Scientist: The surface this nanobody covers combines helices rich in leucine and valine with neighboring strands and a loop. It belongs to ATP:cob(I)alamin adenosyltransferase from Pseudomonadota.

The target sequence is MHIDTRQFPLVWMSASGASNWESEFNKLLLQGERFVLLTREIPARDKESDNASRKQLALWLKVNRDQLKHVCAGSIVVVGSQAIALPLQAVLGPLSKAFGYPIRAVAERHLDAEISSLLKRRLD

The starting binder is QLQLVESGGGLVQAGGSLRLSCTASGSANLLGWFRQGPGKEREFVAVIITATGKIYYVDSVKGRFTISRDNAKNTLYLQMNSLKSEDTAVYYCAAIRVTPFLTYYWGKGTRVTVSS

Structure prediction before any mutation:
């Protein structure tokens, strides 16, 4: 899993590329500047990411949730169509409560507006 | 790896019923059903949050369709009652992982045709 900060405060997460996620997330917590996490839908593949890597990230998010809430304005999953975004947003609400920041699914045409909305949100 | 195999599709008259099944091996955060009608985009039908068992339906099927899960058999069901011609579609079983990425795992689909 790869973290790309070149467009900060937009922080893109991808499943491909050199694995650097833990060091990059730790740097983001230390910097203390507000950011938005961005991901895209990943199509099903013959080769799936290791389940251990998914568990390691889930544990890291749980351990660091209190710090992350102070700097993460939210997370956006960019989806391929509006038909999926609205029902998926209704499912993501409980997960957003568990993580302590907004987790939203939006179609590409709504992405810029959603980024702006999240960056204007007051952090706790 | 997640493997998804649907069954139970077919031809049925309007007002009739069908039950779709999906064997889903592996783990996911959400399990559900999507459908794609002729010339339409794939749309959400029903999902279960695997951790809590909470169920969500699209409004057009609410009260007519019931999603359920048998964890012992790793099987997801969609009971479709009071079928309408608008329900004609290819129905896809889906498994969804949301952390860290939203990843959809699709079956190959099962065709449902509702005739008047």
């Amino acid at each position: 899993m790869h973290i790309d900060t070149r467009q900060f405060p937009l922080v893109w997460m991808s499943a491909s590329g050199a694995s650097n996620w833990e060091s990059e997330f730790n740097k983001l917590l230390l910097q203390g500047e507000r950011f938005v996490l961005l991901t895209r839908e990943i199509p099903a593949r013959d080769k799936e990411s290791d389940n251990a890597s998914r568990k390691q990230l889930a544990l890291w998010l749980k351990v660091n949730r209190d710090q992350l809430k102070h700097v993460c304005a939210g997370s956006i999953v960019v989806v391929g169509s509006q038909a999926i975004a609205l029902p998926l947003q209704a499912v993501l609400g409980p997960l957003s409560k568990a993580f302590g920041y907004p987790i939203r699914a939006v179609a590409e045409r709504h992405l810029d507006a959603e980024i702006s909305s999240l960056l204007k949100r007051r952090l706790d | 790896q997640l493997q998804l195999v649907e069954s139970g599709g077919g031809l049925v008259q309007a007002g009739g019923s069908l039950r779709l099944s999906c064997t889903a091996s592996g783990s996911a955060n959400l399990l559900g059903w999507f459908r794609q009608g002729p010339g339409k985009e794939r749309e959400f039908v029903a999902v279960i949050i695997t951790a809590t068992g909470k169920i969500y339906y699209v409004d057009s099927v609410k009260g007519r369709f019931t999603i359920s899960r048998d964890n012992a058999k790793n099987t997801l069901y969609l009971q479709m009652n009071s079928l309408k011609s608008e329900d004609t579609a290819v129905y896809y079983c889906a498994a969804i992982r949301v952390t860290p990425f939203l990843t959809y795992y699709w079956g190959k689909g099962t065709r449902v045709t509702v005739s008047s």

How should I read the variants?

Colleague: All structures and binding effects here are predictions, not measurements. Each variant is compared with the parent sequence, meaning the best design so far. Mutations are always in the binder, and the residues they touch are the target's. Numbering runs sequentially along each chain, without an antibody scheme.

Scientist: What does L30Q/V98W/P100A/F101N do? Binder L30 touches target V91, V98 meets L92 and L95, P100 meets L57, and F101 lies against M1, M13 and I42.

Colleague: It scores far below the start, and no reliable pose emerges. Putting polar groups on hydrophobic surface may contribute, but no single mutation can be blamed.

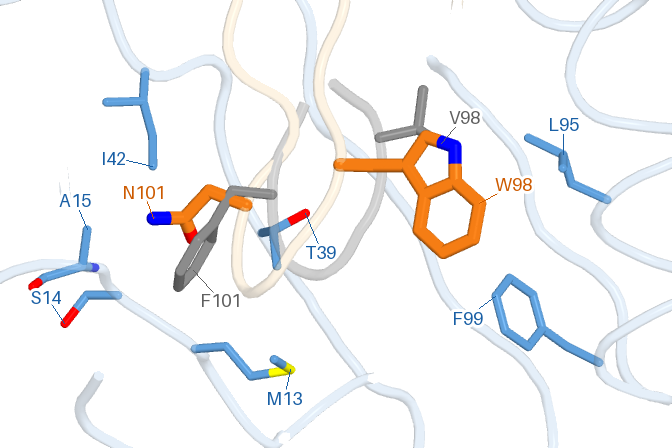
F101N and V98W, laid onto the earlier pose near target M13, I42 and L95, with old side chains gray, new ones orange and target residues blue. In every panel, a dashed line is a polar contact in that particular model; the description keeps to bonds found in a majority of the models.

Scientist: And L102F, where the leucine rests against target V77 and L88?

Colleague: It is predicted to bind more tightly and becomes the parent sequence. Phenylalanine touches the same residues, perhaps filling the space more fully in this background.

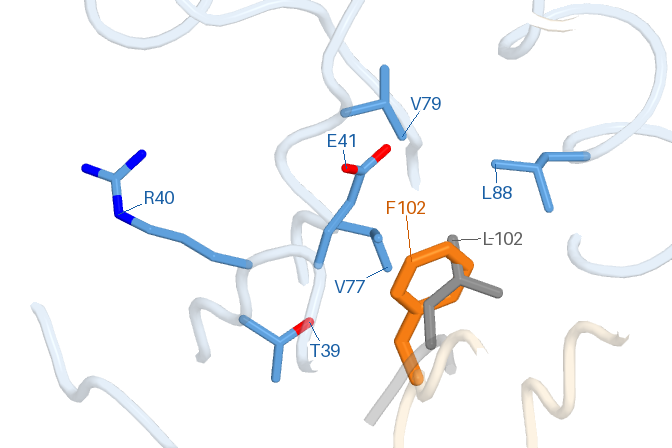
L102F beside target V77, V79 and L88.

Scientist: Binder T99 makes a backbone hydrogen bond to target R54. What about T99D?

Colleague: That is computed to be unfavorable. Aspartate touches R54 without the hydrogen bond or a salt bridge, so it may lose contact with water for little return.

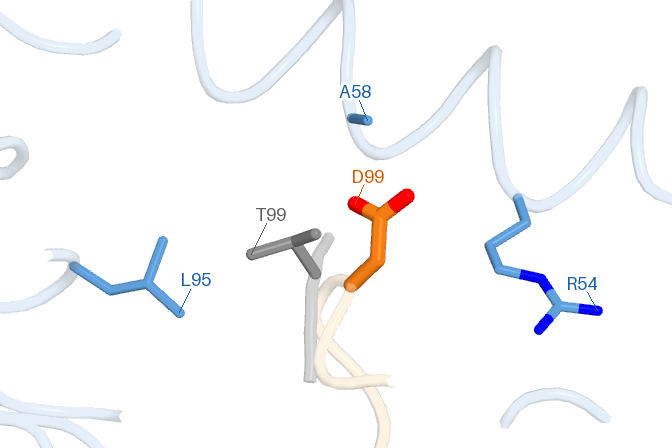
T99D near target R54, A58 and L95.

Scientist: How about R97Q/Y104E? Binder R97 grazes target N51 and R54, while Y104 hydrogen-bonds to E41 and pairs its backbone with I42 and A44.

Colleague: The variant scores below the parent sequence. Q97 still grazes R54. E104 reaches I84 and makes a backbone hydrogen bond to K47, but loses the earlier pairing and puts negative charge beside E41, which probably repels it.

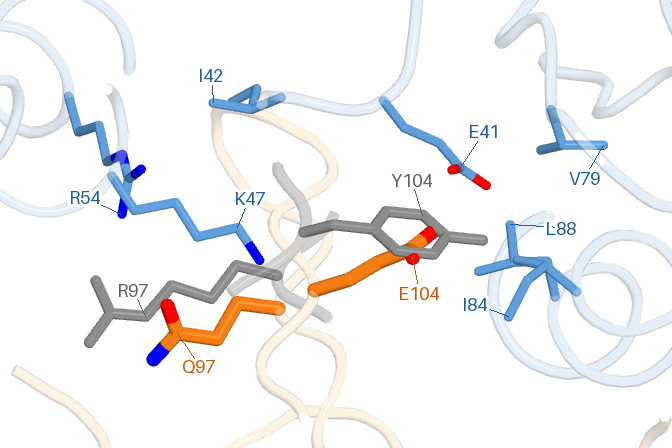
Y104E and R97Q with target E41, I42, K47 and R54.

Scientist: Consider L30I/T99D/F102L/Y105W. Binder L30 covers target P87, L88 and V91, T99 bonds to R54, F102 meets V77 and L88, and Y105 touches A44.

Colleague: This combination is computed to be favorable and is carried forward. D99 now forms a salt bridge with R54, while L102 adds contact with E41 and a backbone hydrogen bond with I42. I30 keeps L88 and V91, and W105 adds K47. Aspartate at 99 and leucine at 102 each fare worse when compared singly, so their value seems to depend on their neighbors.

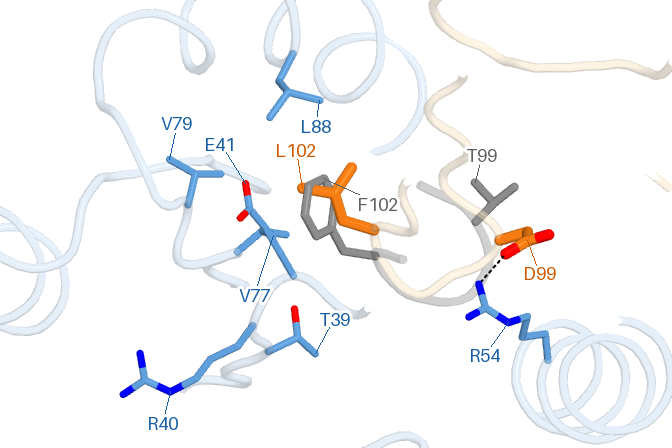
F102L and T99D with target E41, R54, V77 and L88.

Scientist: Binder F101 now nestles among target M1, M13, S14, A15, T39, I42 and L57, and W105 touches A44 and K47. What happens with F101G/W105Y?

Colleague: It is predicted to bind more weakly. Glycine only brushes T39, and tyrosine keeps just A44. Emptying the phenylalanine's pocket is the likely cost, though the mutations come together.

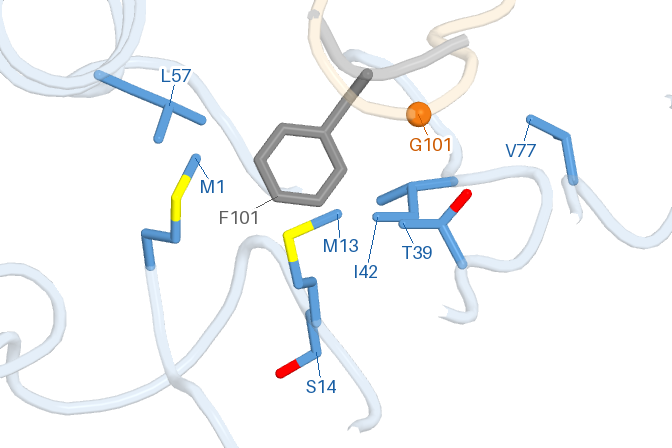
F101G amid target M1, M13, T39, I42 and L57.

Scientist: And F101H alone, in that same pocket?

Colleague: It scores below the parent sequence. Histidine retains only M13 and T39, suggesting that a smaller, more polar ring suits this largely hydrophobic site less well.

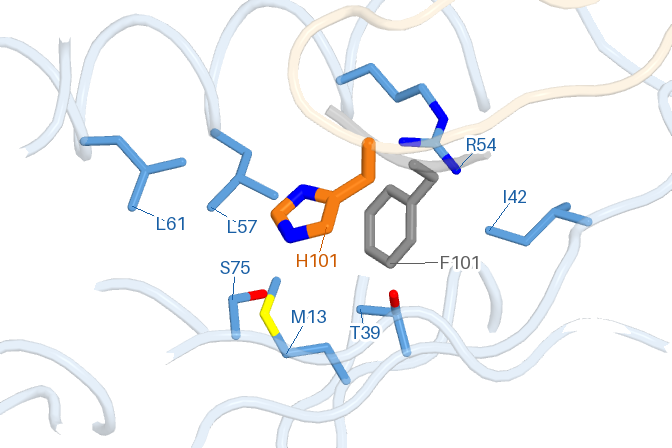
F101H near target M13, T39, I42 and L57.

Scientist: What of D99N/P100K? Binder D99 has its salt bridge to target R54, and P100 leans on L57 and L61.

Colleague: The pair is computed to be strongly unfavorable, with no dependable placement of the binder. Plausibly, removing the negative charge, adding a positive one near R54 and losing proline's rigidity unsettle the loop.

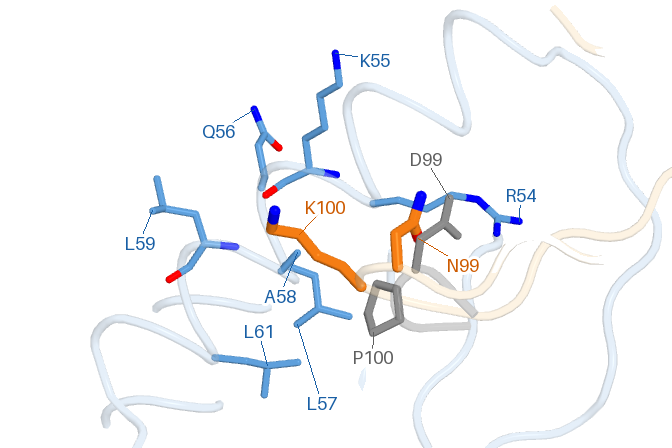
P100K and D99N, laid onto the earlier pose near target R54, L57 and L61.

Scientist: How does Y56T/F101V fare? Binder Y56 lies against target L86 and P87, and F101 occupies its pocket.

Colleague: It scores far below the parent sequence. The binder adopts a different pose, with T56 making no lasting contact and V101 touching M13, L37 and T39. Shrinking both aromatic residues probably removes support at separate sites.

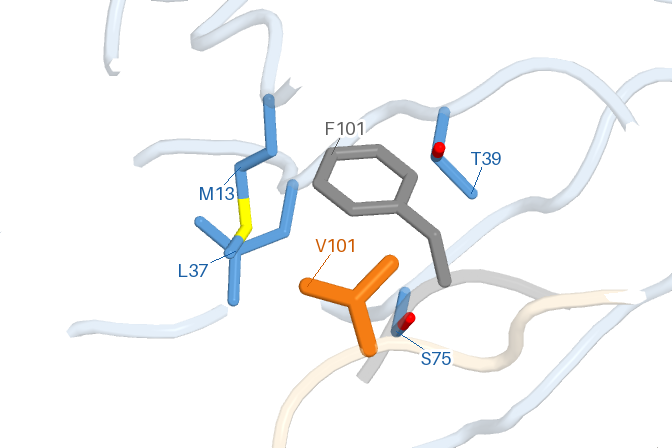
F101V near target M13, L37 and T39, with the old binder laid onto the new pose.

Scientist: And R97Y/L102F? Binder R97 now has no stable contact, while L102 touches target E41, V77 and L88 and bonds to the I42 backbone.

Colleague: This variant is predicted to bind far more weakly. Y97 finds no steady partner, and F102 meets V77 and L92 in a shifted pose. Both the I42 bond and the salt bridge to R54 disappear. Phenylalanine, despite its earlier benefit, may not fit this loop arrangement, although R97Y could also be responsible.

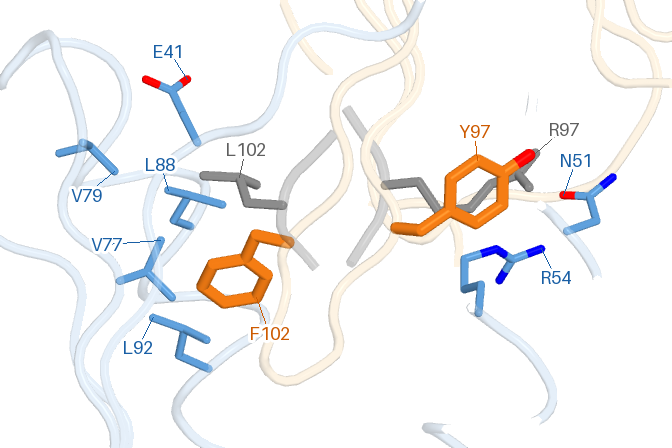
L102F and R97Y with target R54, V77, L88 and L92.

Scientist: Take R97Y/F101L/L102W/W105M. Binder R97 lacks a steady partner, F101 fills its pocket, L102 meets target E41, I42, V77 and L88, and W105 meets A44 and K47.

Colleague: It is computed to be highly unfavorable. Y97 reaches R54 and W102 keeps the I42 bond, but L101 holds only M1, M13 and L57, and M105 hardly reaches A44. Target R54 also loses its salt bridge with binder D99 and its hydrogen bond with T103. Those losses probably outweigh the gains.

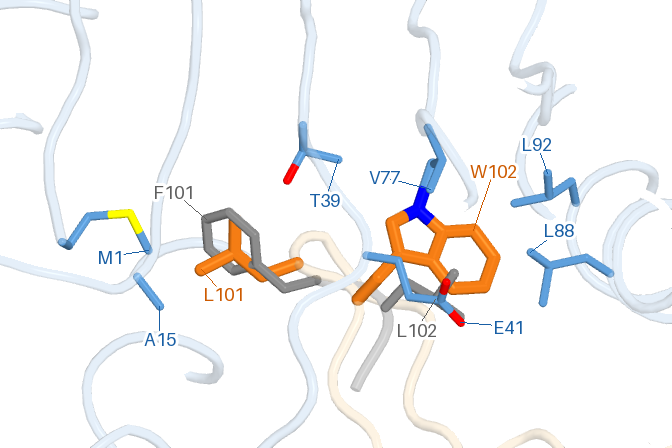
F101L and L102W with target M1, T39, V77, L88 and L92.

Scientist: What about I49V/W105Y? Binder I49 touches target A90 and V91, and W105 touches A44 and K47.

Colleague: It scores above the parent sequence and replaces it. V49 keeps only A90, Y105 keeps only A44, and binder V98 leaves target L92. The contacts don't explain the improvement.

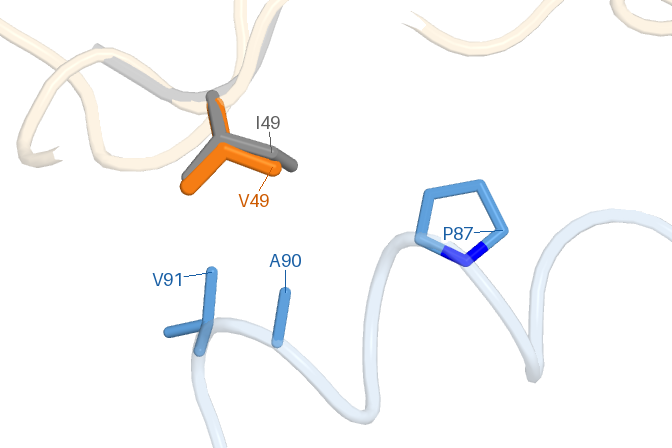
I49V beside target P87, A90 and V91.

Scientist: And Y56P/P100T/F101A/L102R? Binder Y56 meets target L86 and P87, P100 meets R54, L57 and L61, F101 sits in its pocket, and L102 engages E41, I42, V77 and L88.

Colleague: It is predicted to bind much more weakly, and its pose is too uncertain to interpret. Stripping several hydrophobic contacts while introducing a charge near V77 and L88 is a plausible cause.

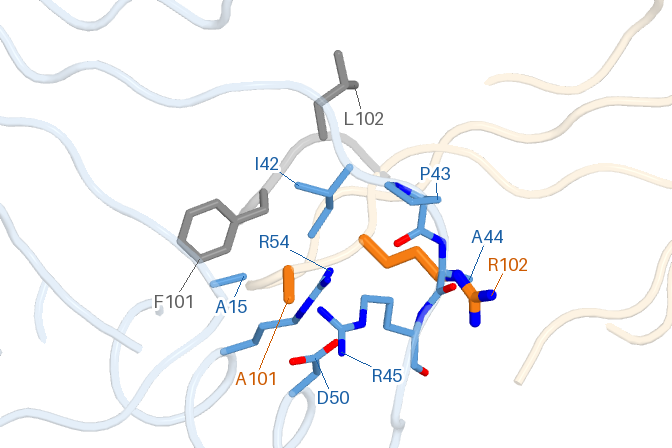
F101A and L102R, laid onto the earlier pose near target A15, I42, A44 and R54.

Scientist: What does N29L/F101Y do? Binder N29 touches target V91, and F101 has its usual pocket contacts.

Colleague: That scores far below the parent sequence. L29 still touches V91, but Y101 retains only M13, I42 and L57, and binder L102 loses its backbone bond to I42. The added hydroxyl may displace the loop, though its effect isn't isolated.

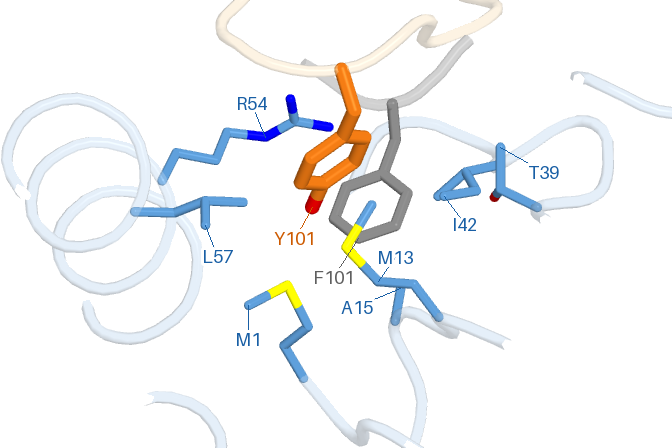
F101Y amid target M1, M13, I42 and L57.

Scientist: How about V49F/F101L, starting from binder V49 against target A90 and F101 in its pocket?

Colleague: The pair is computed to be very unfavorable. F49 adds P87 and V91, but the pose shifts and L101 keeps only M13 and L57. Extra bulk at 49, poorer filling at 101, or both could explain it.

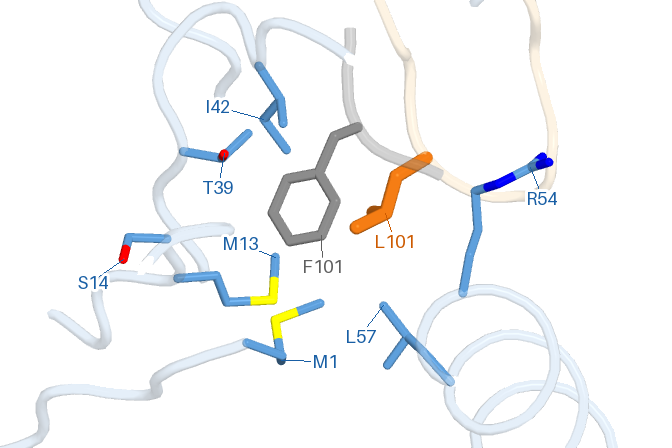
F101L near target M13, T39, I42 and L57.

Scientist: And F101I by itself, replacing the ring between target M13, T39, I42 and their neighbors?

Colleague: It is predicted to bind far more weakly. Isoleucine touches M1, I42, R54 and L57 but loses M13, S14, A15 and T39. Hydrophobicity alone seems insufficient, and the ring's flat shape and reach probably matter.

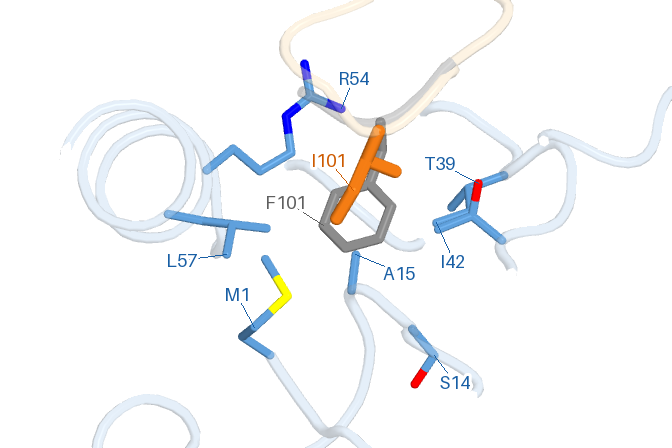
F101I with target M1, T39, I42, R54 and L57.

Scientist: Which design ranks highest overall?

Colleague: The one carried forward from I49V/W105Y. It differs from the start by L30I/I49V/T99D, scores far above it, and has a confidently predicted interface.

Its sequence is QLQLVESGGGLVQAGGSLRLSCTASGSANILGWFRQGPGKEREFVAVIVTATGKIYYVDSVKGRFTISRDNAKNTLYLQMNSLKSEDTAVYYCAAIRVDPFLTYYWGKGTRVTVSS

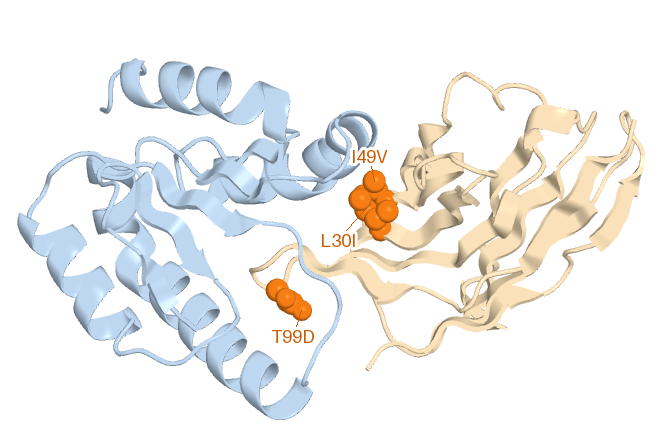
The whole final complex, with the target pale blue, the binder pale orange and side chains that differ from the start as orange spheres.

Scientist: So what does this target want from a binder?

Colleague: The predictions favor an interface carried by binder residues 99 to 105. Phenylalanine at 101 is the clearest preference, since every variant replacing it scores lower. Around it, they favor D99 where it can form a salt bridge with target R54, P100 against L57 and L61, and a hydrophobic residue at 102 against V77 and L88, leucine in the best design. Binder L102 and Y104 pair with the target's loop backbone, and Y105 rests on A44. Binder I30, V49 and Y56 cover the helix from L86 to V91. Most of these preferences come from combined mutations and are less certain.

The predictions argue against smaller, branched or more polar residues at 101, negative charge beside target E41, and added bulk that shifts the pose at the expense of the existing contacts with R54 and I42.